# Changes to a minibinder against a Bacillaceae DeoR family transcriptional regulator

The target was a DeoR family transcriptional regulator from Bacillaceae, possibly a single domain of it.

Target sequence: MLQEQRHHMIESFLKQQKAVKASELATLLDVSIDTIRRDFEVLEKNGIIKKVHGGAILKQKKILLLINFITIEKLKIWRKSKRLL

Starting minibinder: SPRRKRELRRAFREILYLAVAAQRSADARRELGRAIRRAFRAFPPSGPALPEYRALRRRKRRVDRAQARGEATPEEIDRFAGEVLTHFLALLRA

Modelled complex:
């Protein structure tokens, strides 16, 4: 299995499952845990994942911050807070 | 059993591989459909006590009906693959 394909599989997994332990992913993909740890180093350097204790999560993009801002404006939380003060 | 878990891991890995490849290949999408059907024959969804089993069975019935009518979309097949992977992962973690 090519490293590039394995990296896409890791990313696809995290998009669905949100987090994974390195040991579990090594077993699932039938590779050594050292292979997964090296993959995590590359994916973190490229800004795709964030390493956590024993595993990884998918790194959020700046776009999500903009979406959250728009959602807050739609709910008019700022205007409600000013009226109640 | 260890043997059943190894077989389930192999099916999981194959479906995940093909789901990724199917984003860029119609041939891989056809292979994904075949791999999902093989996996369901070997590991049919069962155990009505878990919500994911019920959701998975409902989705399979919808997809099977849509395929019989020639109406299954690539998006529908991709979503179903994700649900199958989630189900298999739950079995592997049990």
């Amino acid at each position: 299995m090519l490293q590039e394909q394995r990296h896409h599989m890791i990313e696809s997994f995290l998009k669905q499952q949100k987090a994974v332990k390195a040991s579990e992913l090594a077993t699932l993909l039938d590779v050594s845990i050292d292979t997964i740890r090296r993959d995590f180093e590359v994916l973190e350097k490229n800004g795709i994942i964030k390493k956590v204790h024993g595993g990884a999560i998918l790194k959020q993009k700046k776009i999500l911050l903009l979406i959250n801002f728009i959602t807050i404006e739609k709910l008019k939380i700022w205007r409600k807070s000013k009226r109640l003060l | 059993s260890p043997r059943r878990k190894r077989e389930l891991r192999r099916a999981f890995r194959e479906i995940l591989y093909l789901a990724v490849a199917a984003q860029r290949s119609a041939d891989a999408r056809r292979e994904l459909g075949r791999a999902i059907r093989r996996a369901f024959r070997a590991f049919p969804p069962s155990g009505p006590a878990l919500p994911e089993y019920r959701a998975l069975r409902r989705r399979k019935r919808r997809v099977d009906r849509a395929q019989a009518r020639g109406e299954a979309t690539p998006e529908e097949i991709d979503r179903f693959a994700g649900e199958v992977l989630t189900h298999f992962l739950a079995l592997l973690r049990a």

All structures and all effects on binding described here were predicted by computer, and none was measured at the bench.

## Mutant 1: E31R and R93A

E31R with R93A ranked far worse than the starting design, which remained the baseline. The binder's R93, in helix 4, had formed a salt bridge with target E24, while its E31, in helix 2, had no consistent contact with the target. The mutant could not be placed on the target reliably. Alanine cannot pair with a carboxylate, so the missing charge is a plausible cause, although the reversed charge at position 31 may also have mattered.

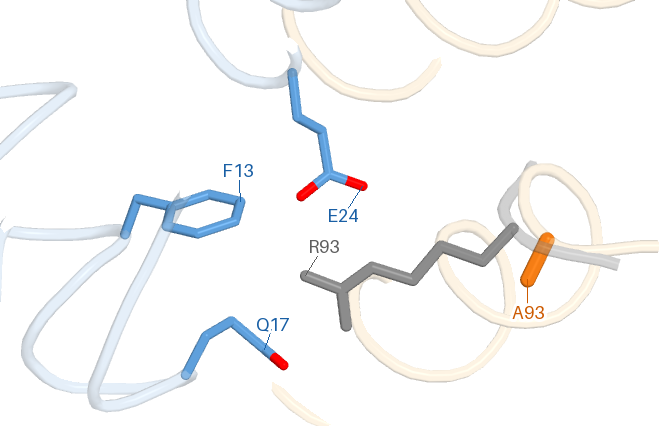
R93A near target F13, Q17 and E24, with the mutant laid onto the baseline pose, the old side chain gray, the new one orange and target residues blue. Here and below, any dashes link polar atoms that lie close in one sampled model; the description keeps to bonds found in a majority of the models.

## Mutant 2: R13H and R93H

Replacing both R13 and R93 with histidine was predicted to be very harmful, and neither change was kept. In helix 1, the binder's R13 had hydrogen-bonded to the backbone of target L28 and rested against L29 and D30. No dependable complex emerged for the mutant. Histidine is shorter than arginine and mostly neutral, so it may have failed to replace that bond, the salt bridge to target E24, or both.

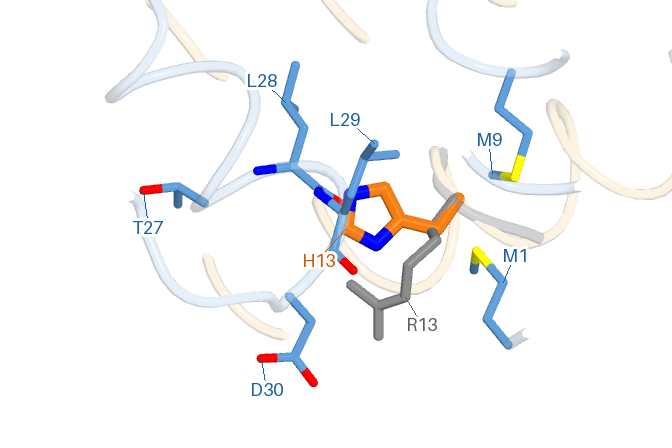
R13H, laid onto the baseline pose, with target M1, M9, T27, L28, L29 and D30.

## Mutant 3: F12Y and R13Y

The F12Y and R13Y mutant ranked far below the baseline and was dropped. Binder F12 had lain against target F13 and L28, and the change added a hydroxyl to this nonpolar contact. Next door, a rigid ring replaced the flexible arginine that reached the L28 backbone. The binding arrangement became uncertain, and either tyrosine could have been responsible.

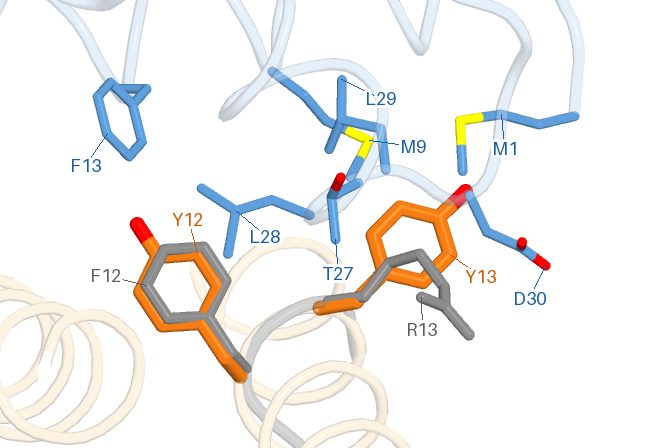
F12Y and R13Y, laid onto the baseline pose, with target M1, M9, F13, T27, L28, L29 and D30.

## Mutant 4: Y17Q

Y17Q was predicted to be helpful and became the new baseline. The tyrosine, in binder helix 1, had packed against target Q5 and M9 and made a hydrogen bond to Q5 involving the backbone. Glutamine kept both neighbors and also hydrogen-bonded to Q5. An aromatic ring was evidently unnecessary here, but such similar contacts did not explain the gain.

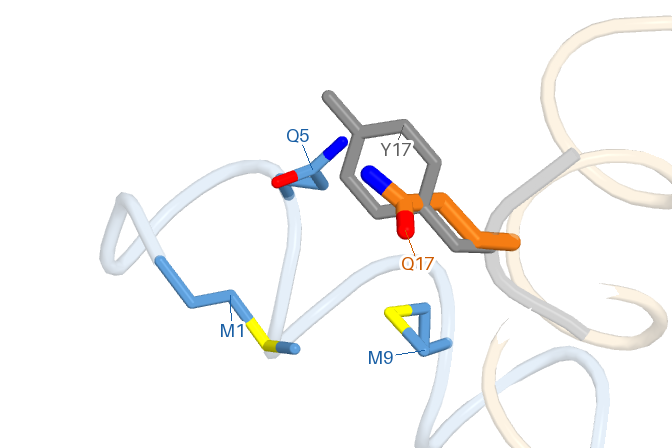
Y17Q with target M1, Q5 and M9.

## Mutant 5: D78N

With D78N the design ranked worse, so the aspartate stayed. In the baseline, this residue of binder helix 4 formed a salt bridge with target K15, whereas asparagine only grazed target Q16. The two side chains are nearly the same size, which suggested that the lost negative charge was the cost in this pose.

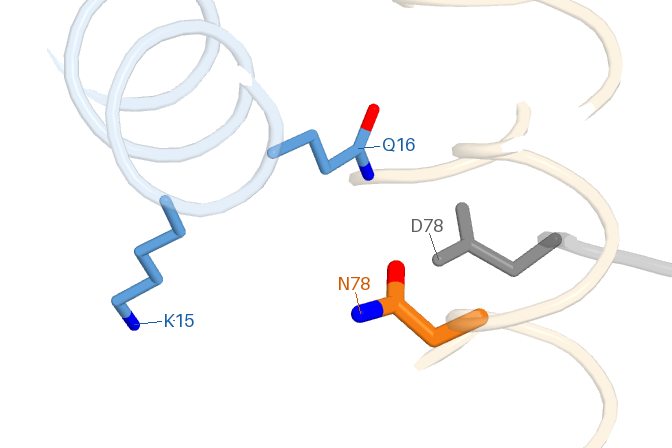
D78N with target K15 and Q16.

## Mutant 6: R13Q

R13Q on its own was predicted to be severely harmful and was discarded. In the baseline, binder R13 lay against target M1 and L29 and hydrogen-bonded to the L28 backbone. With glutamine, no trustworthy pose was found. Glutamine can donate hydrogen bonds, but it lacks the reach and positive charge that probably suit arginine to the exposed carbonyls at the end of a target helix. The R13 changes in mutants 2 and 3 might therefore have been enough to explain those results.

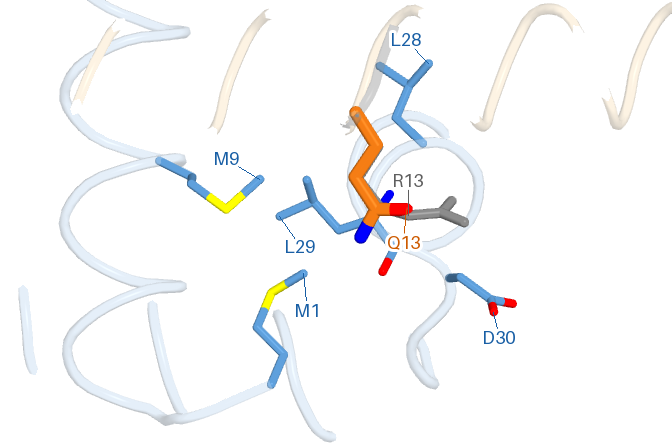
R13Q, laid onto the baseline pose, with target M1, M9, L28, L29 and D30.

## Mutant 7: A19K and L92I

Together, A19K and L92I ranked better, and both were carried into the new baseline alongside Y17Q. A19 in binder helix 1 had made no lasting contact, but the much longer lysine hydrogen-bonded to target S12. In helix 4, isoleucine packed against target L28, which leucine had only brushed. This mutant alone could not apportion the gain between them. The salt bridge from binder D78 to target K15 disappeared, so a better rank did not depend on it.

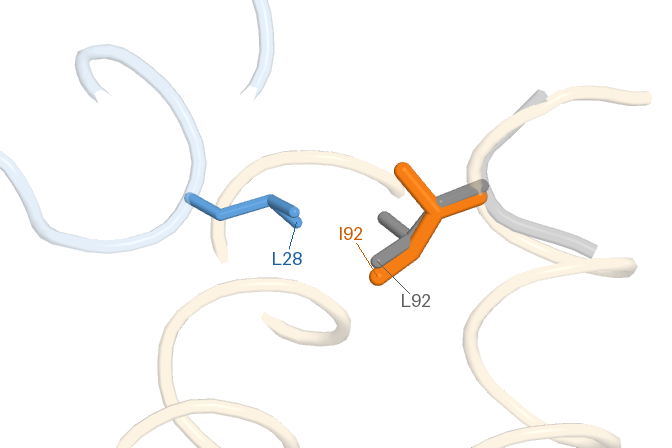
L92I with target L28.

## Mutant 8: Q17E

The binder change Q17E was predicted to be harmless, ranking about level with the baseline, and was not adopted. In the current baseline, the glutamine packed only against target M9. Glutamate kept that contact, and also packed against and hydrogen-bonded to target Q5. The position tolerated a negative charge, but the added bond brought no evident benefit.

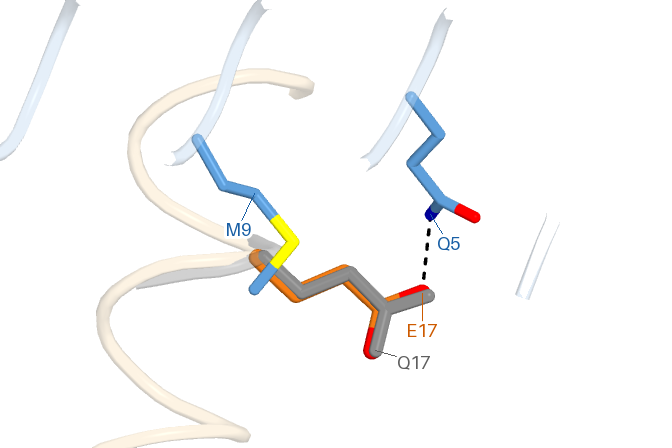
Binder Q17E with target Q5 and M9.

## Mutant 9: V20L and R93W

Combining V20L with R93W gave a far worse rank, and the baseline stood. V20 in binder helix 1 had fitted against target H8 and M9, while the longer leucine met only H8. Tryptophan at position 93 lay against target E24 and L28 but could not form the salt bridge. Elsewhere, binder R13 gained packing with L28 and lost it with D30, and K19 lost its bond to target S12. Poorer fit at position 20 and lost charge at position 93 were both plausible causes.

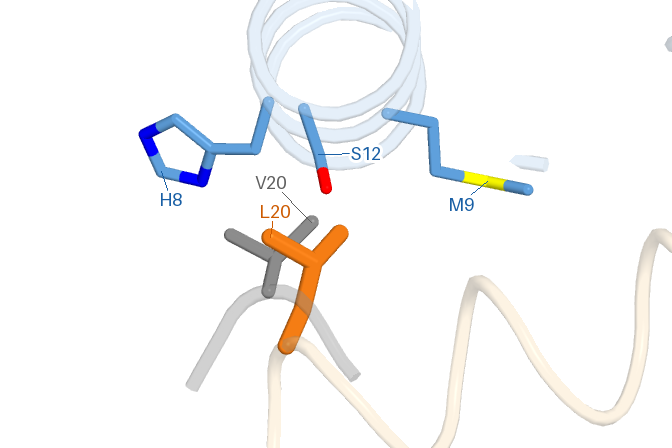
V20L with target H8, M9 and S12.

## Mutant 10: L16I and E83K

L16I plus E83K was predicted to be harmful and was set aside. Binder L16, in helix 1, had packed against target M9 and F13. Isoleucine kept both and added S12, while binder R13 gained packing with target L28. In helix 4, position 83 only skimmed target Q16 as either glutamate or lysine. The contacts did not account for the decline, which could have come from isoleucine's branching near the backbone or from the charge reversal.

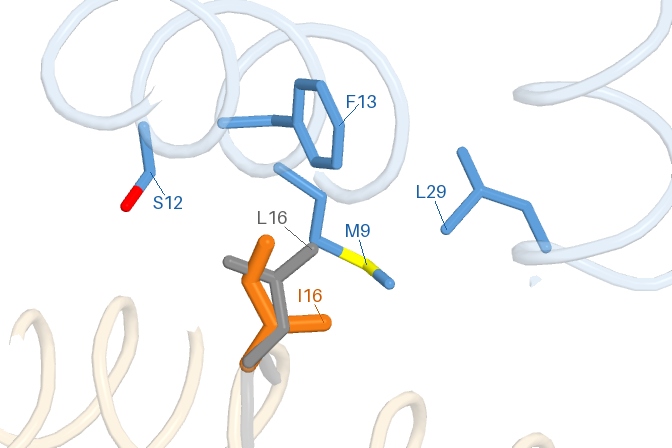
L16I with target M9, S12, F13 and L29.

## Mutant 11: L16I and K19M

Paired with K19M, L16I ranked far worse than the baseline, and neither change was retained. Isoleucine again touched target M9, S12 and F13, and binder R13 again packed against L28. Methionine, which has no amino group, gave up the hydrogen bond to target S12 and leaned on Q16 instead. The steeper fall than in mutant 10 was consistent with a role for K19, although the effect of L16I had not been isolated.

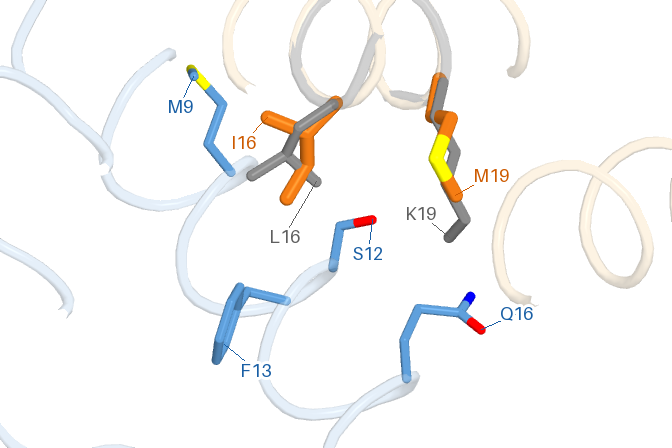
L16I and K19M with target M9, S12, F13 and Q16, the baseline binder laid onto the mutant's pose.

## Mutant 12: L16F

The single change L16F was predicted to be very harmful, so leucine remained. Phenylalanine reached target S12 and L29 as well as the original partners, M9 and F13. Touching more of the target was thus no guarantee of a better design. The bulky ring may have crowded a hydrophobic site that leucine already filled well.

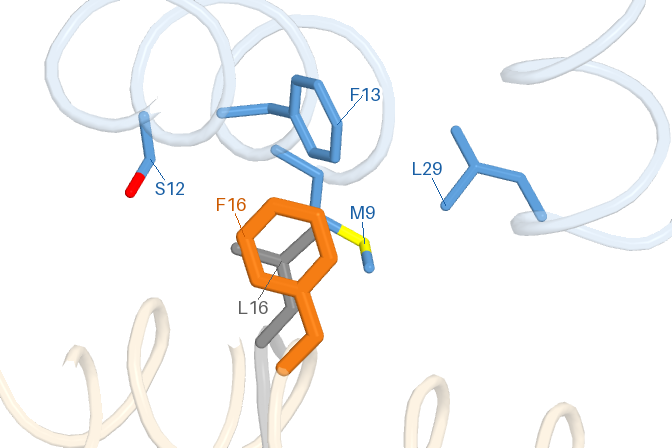
L16F with target M9, S12, F13 and L29.

## Mutant 13: E83D

E83D left the rank essentially unchanged and was not carried forward. Binder E83 had made only glancing contact with target Q16, whereas the shorter aspartate hydrogen-bonded to it. Binder T86 and the backbone of G82 also gained bonds to Q16. These bonds may have been worth little because an exposed glutamine can be satisfied just as well by water.

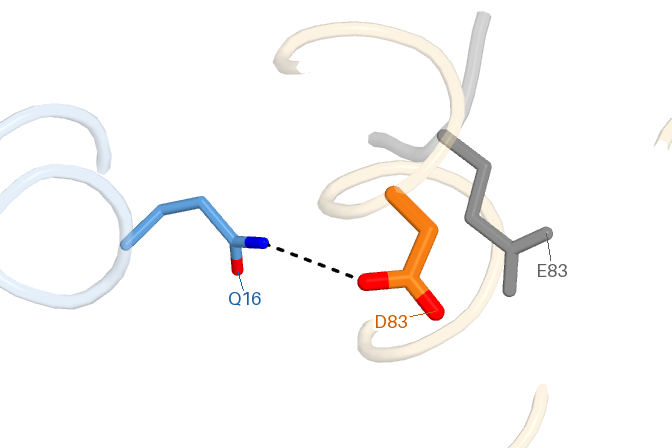
E83D with target Q16.

## Mutant 14: I92L

Reverting position 92 with I92L was predicted to be harmless, and the baseline kept its isoleucine. Packing against target L28 dwindled to a light touch, with little consequence for the rank. Because this mutant retained K19, it pointed to A19K as the main source of the gain in mutant 7.

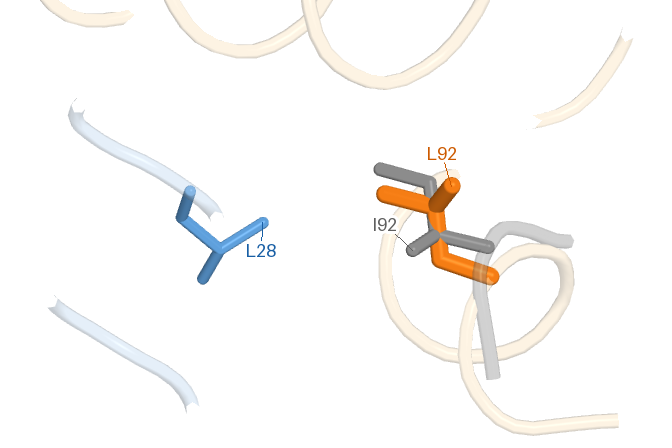
I92L with target L28.

## Mutant 15: G82R

G82R ranked below the baseline and was rejected. The glycine, in binder helix 4, had scarcely met target Q16, while arginine packed against it. The extra contact did not explain the loss. Perhaps a long, charged side chain was awkward where the helix passed close to the target.

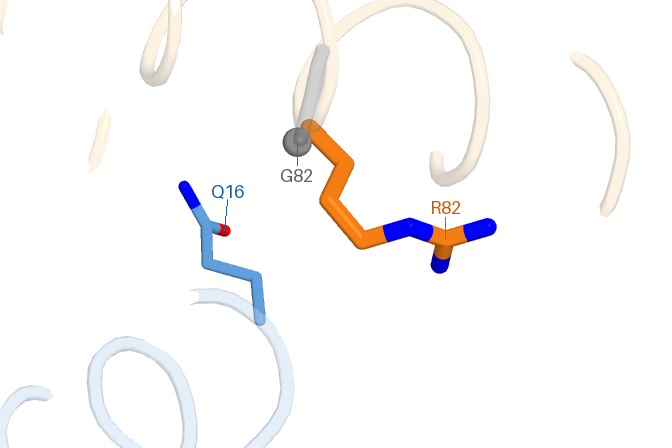
G82R with target Q16.

## Mutant 16: Q17Y

Restoring the binder's original tyrosine with Q17Y made no appreciable difference to the rank, and glutamine was kept. Tyrosine packed against target M9, as glutamine had, and recovered its packing and backbone hydrogen bond with Q5. The advantage seen in mutant 4 therefore did not recur with K19 and I92 present. In this background, glutamine, glutamate and tyrosine were about equivalent.

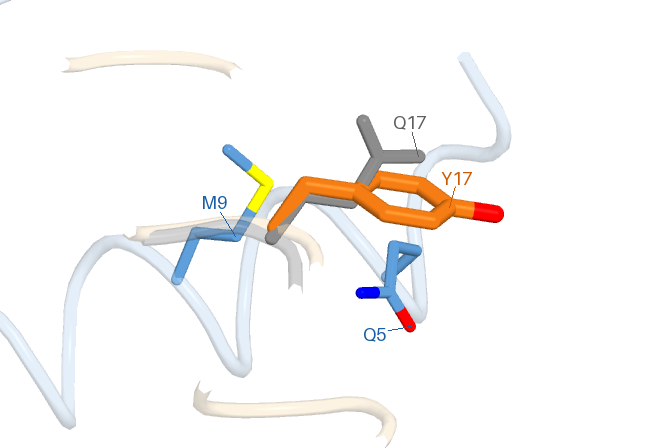
Binder Q17Y with target Q5 and M9.

## Mutant 17: L16E

L16E was predicted to be highly harmful and did not replace the baseline. Binder L16 had sat against target M9 and F13, but the glutamate mutant had no reliable placement. Burying a carboxylate against methionine and phenylalanine would strip away its water without offering a countercharge, which probably explained the result.

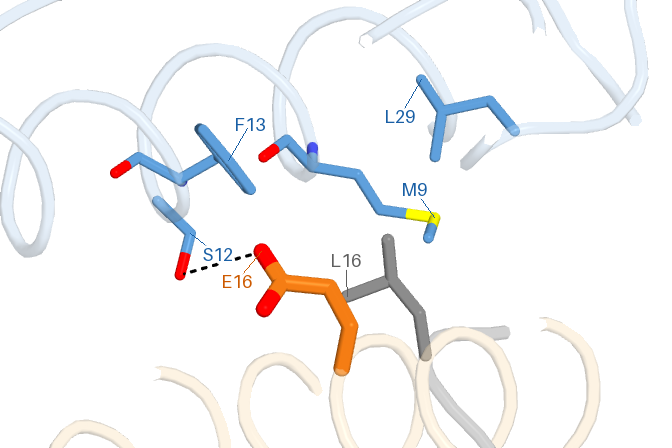
L16E with target M9, S12, F13 and L29.

## Mutant 18: K19W and T86S

The rank fell steeply with K19W and T86S, and the baseline was retained. Tryptophan packed against target S12 and Q16 without making lysine's hydrogen bond, and the binder shifted on the target. In helix 4, serine preserved the hydrogen bond that T86 had made to target Q17. The bulky ring therefore seemed the likelier cause, though the loss of threonine's methyl group could have contributed.

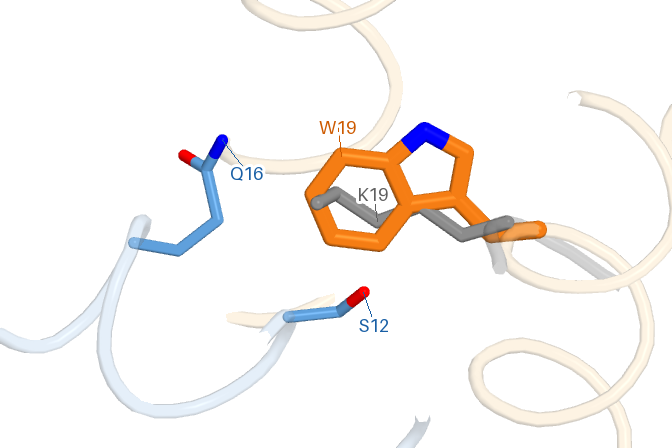
K19W with target S12 and Q16, the baseline binder laid onto the mutant's pose.

## Mutant 19: L16E and E83L

L16E combined with E83L ranked far worse, and both changes were discarded. As with L16E alone, no credible complex was obtained once the leucine facing target M9 and F13 had become charged. Placing a hydrophobic residue at binder position 83, at the margin near target Q16, did not compensate, and its own effect could not be read.

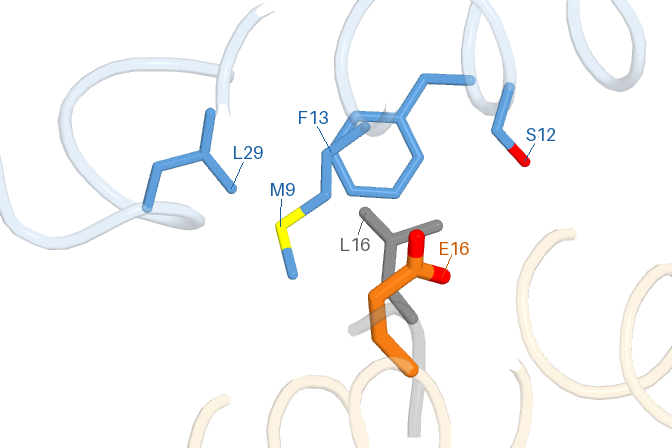
L16E with target M9, S12, F13 and L29.

## The final design

The best design was mutant 7, carrying Y17Q, A19K and L92I. It ranked far better than the starting design, and its interface was predicted with confidence.

Final sequence: SPRRKRELRRAFREILQLKVAAQRSADARRELGRAIRRAFRAFPPSGPALPEYRALRRRKRRVDRAQARGEATPEEIDRFAGEVLTHFLALIRA

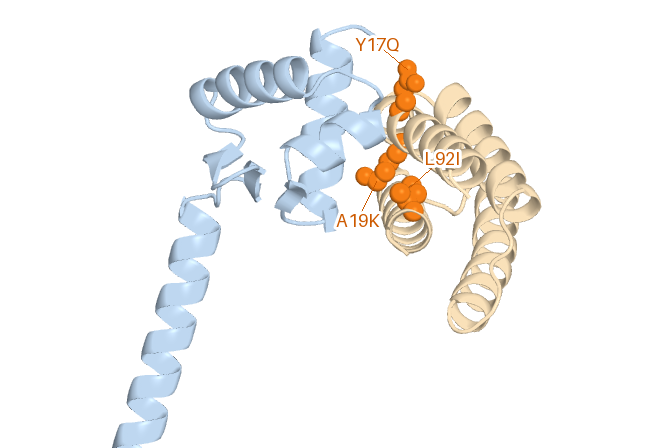
The whole final complex, with the target pale blue, the binder pale orange and the side chains that differ from the start as orange spheres.

## What the predictions favor against this target

The predictions favored a binder that covers the hydrophobic patch of target M9, F13 and L28 with helices 1 and 4. Binder L16 met M9 and F13, F12 and L89 met F13 and L28, and V20 met H8 and M9, with R9 lying against T27 and L28. Position 16 was the clearest case for a well-fitting aliphatic side chain, since aromatic bulk and negative charge were each predicted to be very harmful. Isoleucine at 16, tyrosine at 12 and leucine at 20 also appeared in worse designs, but only alongside other changes.

Around that patch, long, positively charged side chains were favored. The strongest evidence was for binder R13, which bonded to the target's L28 backbone. K19, bonded to target S12, probably supplied most of the gain in mutant 7, and mutants with a hydrophobic residue in its place ranked far worse. So did every mutant lacking R93, the partner of target E24, although none changed that residue alone. Binder T86 offered a hydroxyl to target Q17, a bond that serine could also make.

Binder position 17 accepted glutamine, glutamate or tyrosine, position 83 either acidic residue, and position 92 leucine or isoleucine. The predictions argued against arginine at 82 and, while the salt bridge to target K15 was present, against asparagine at 78. Extra hydrogen bonds to target Q5 or Q16 brought no gain to the final design, so the predictions favored preserving the hydrophobic fit and its basic neighbors over simply adding contacts.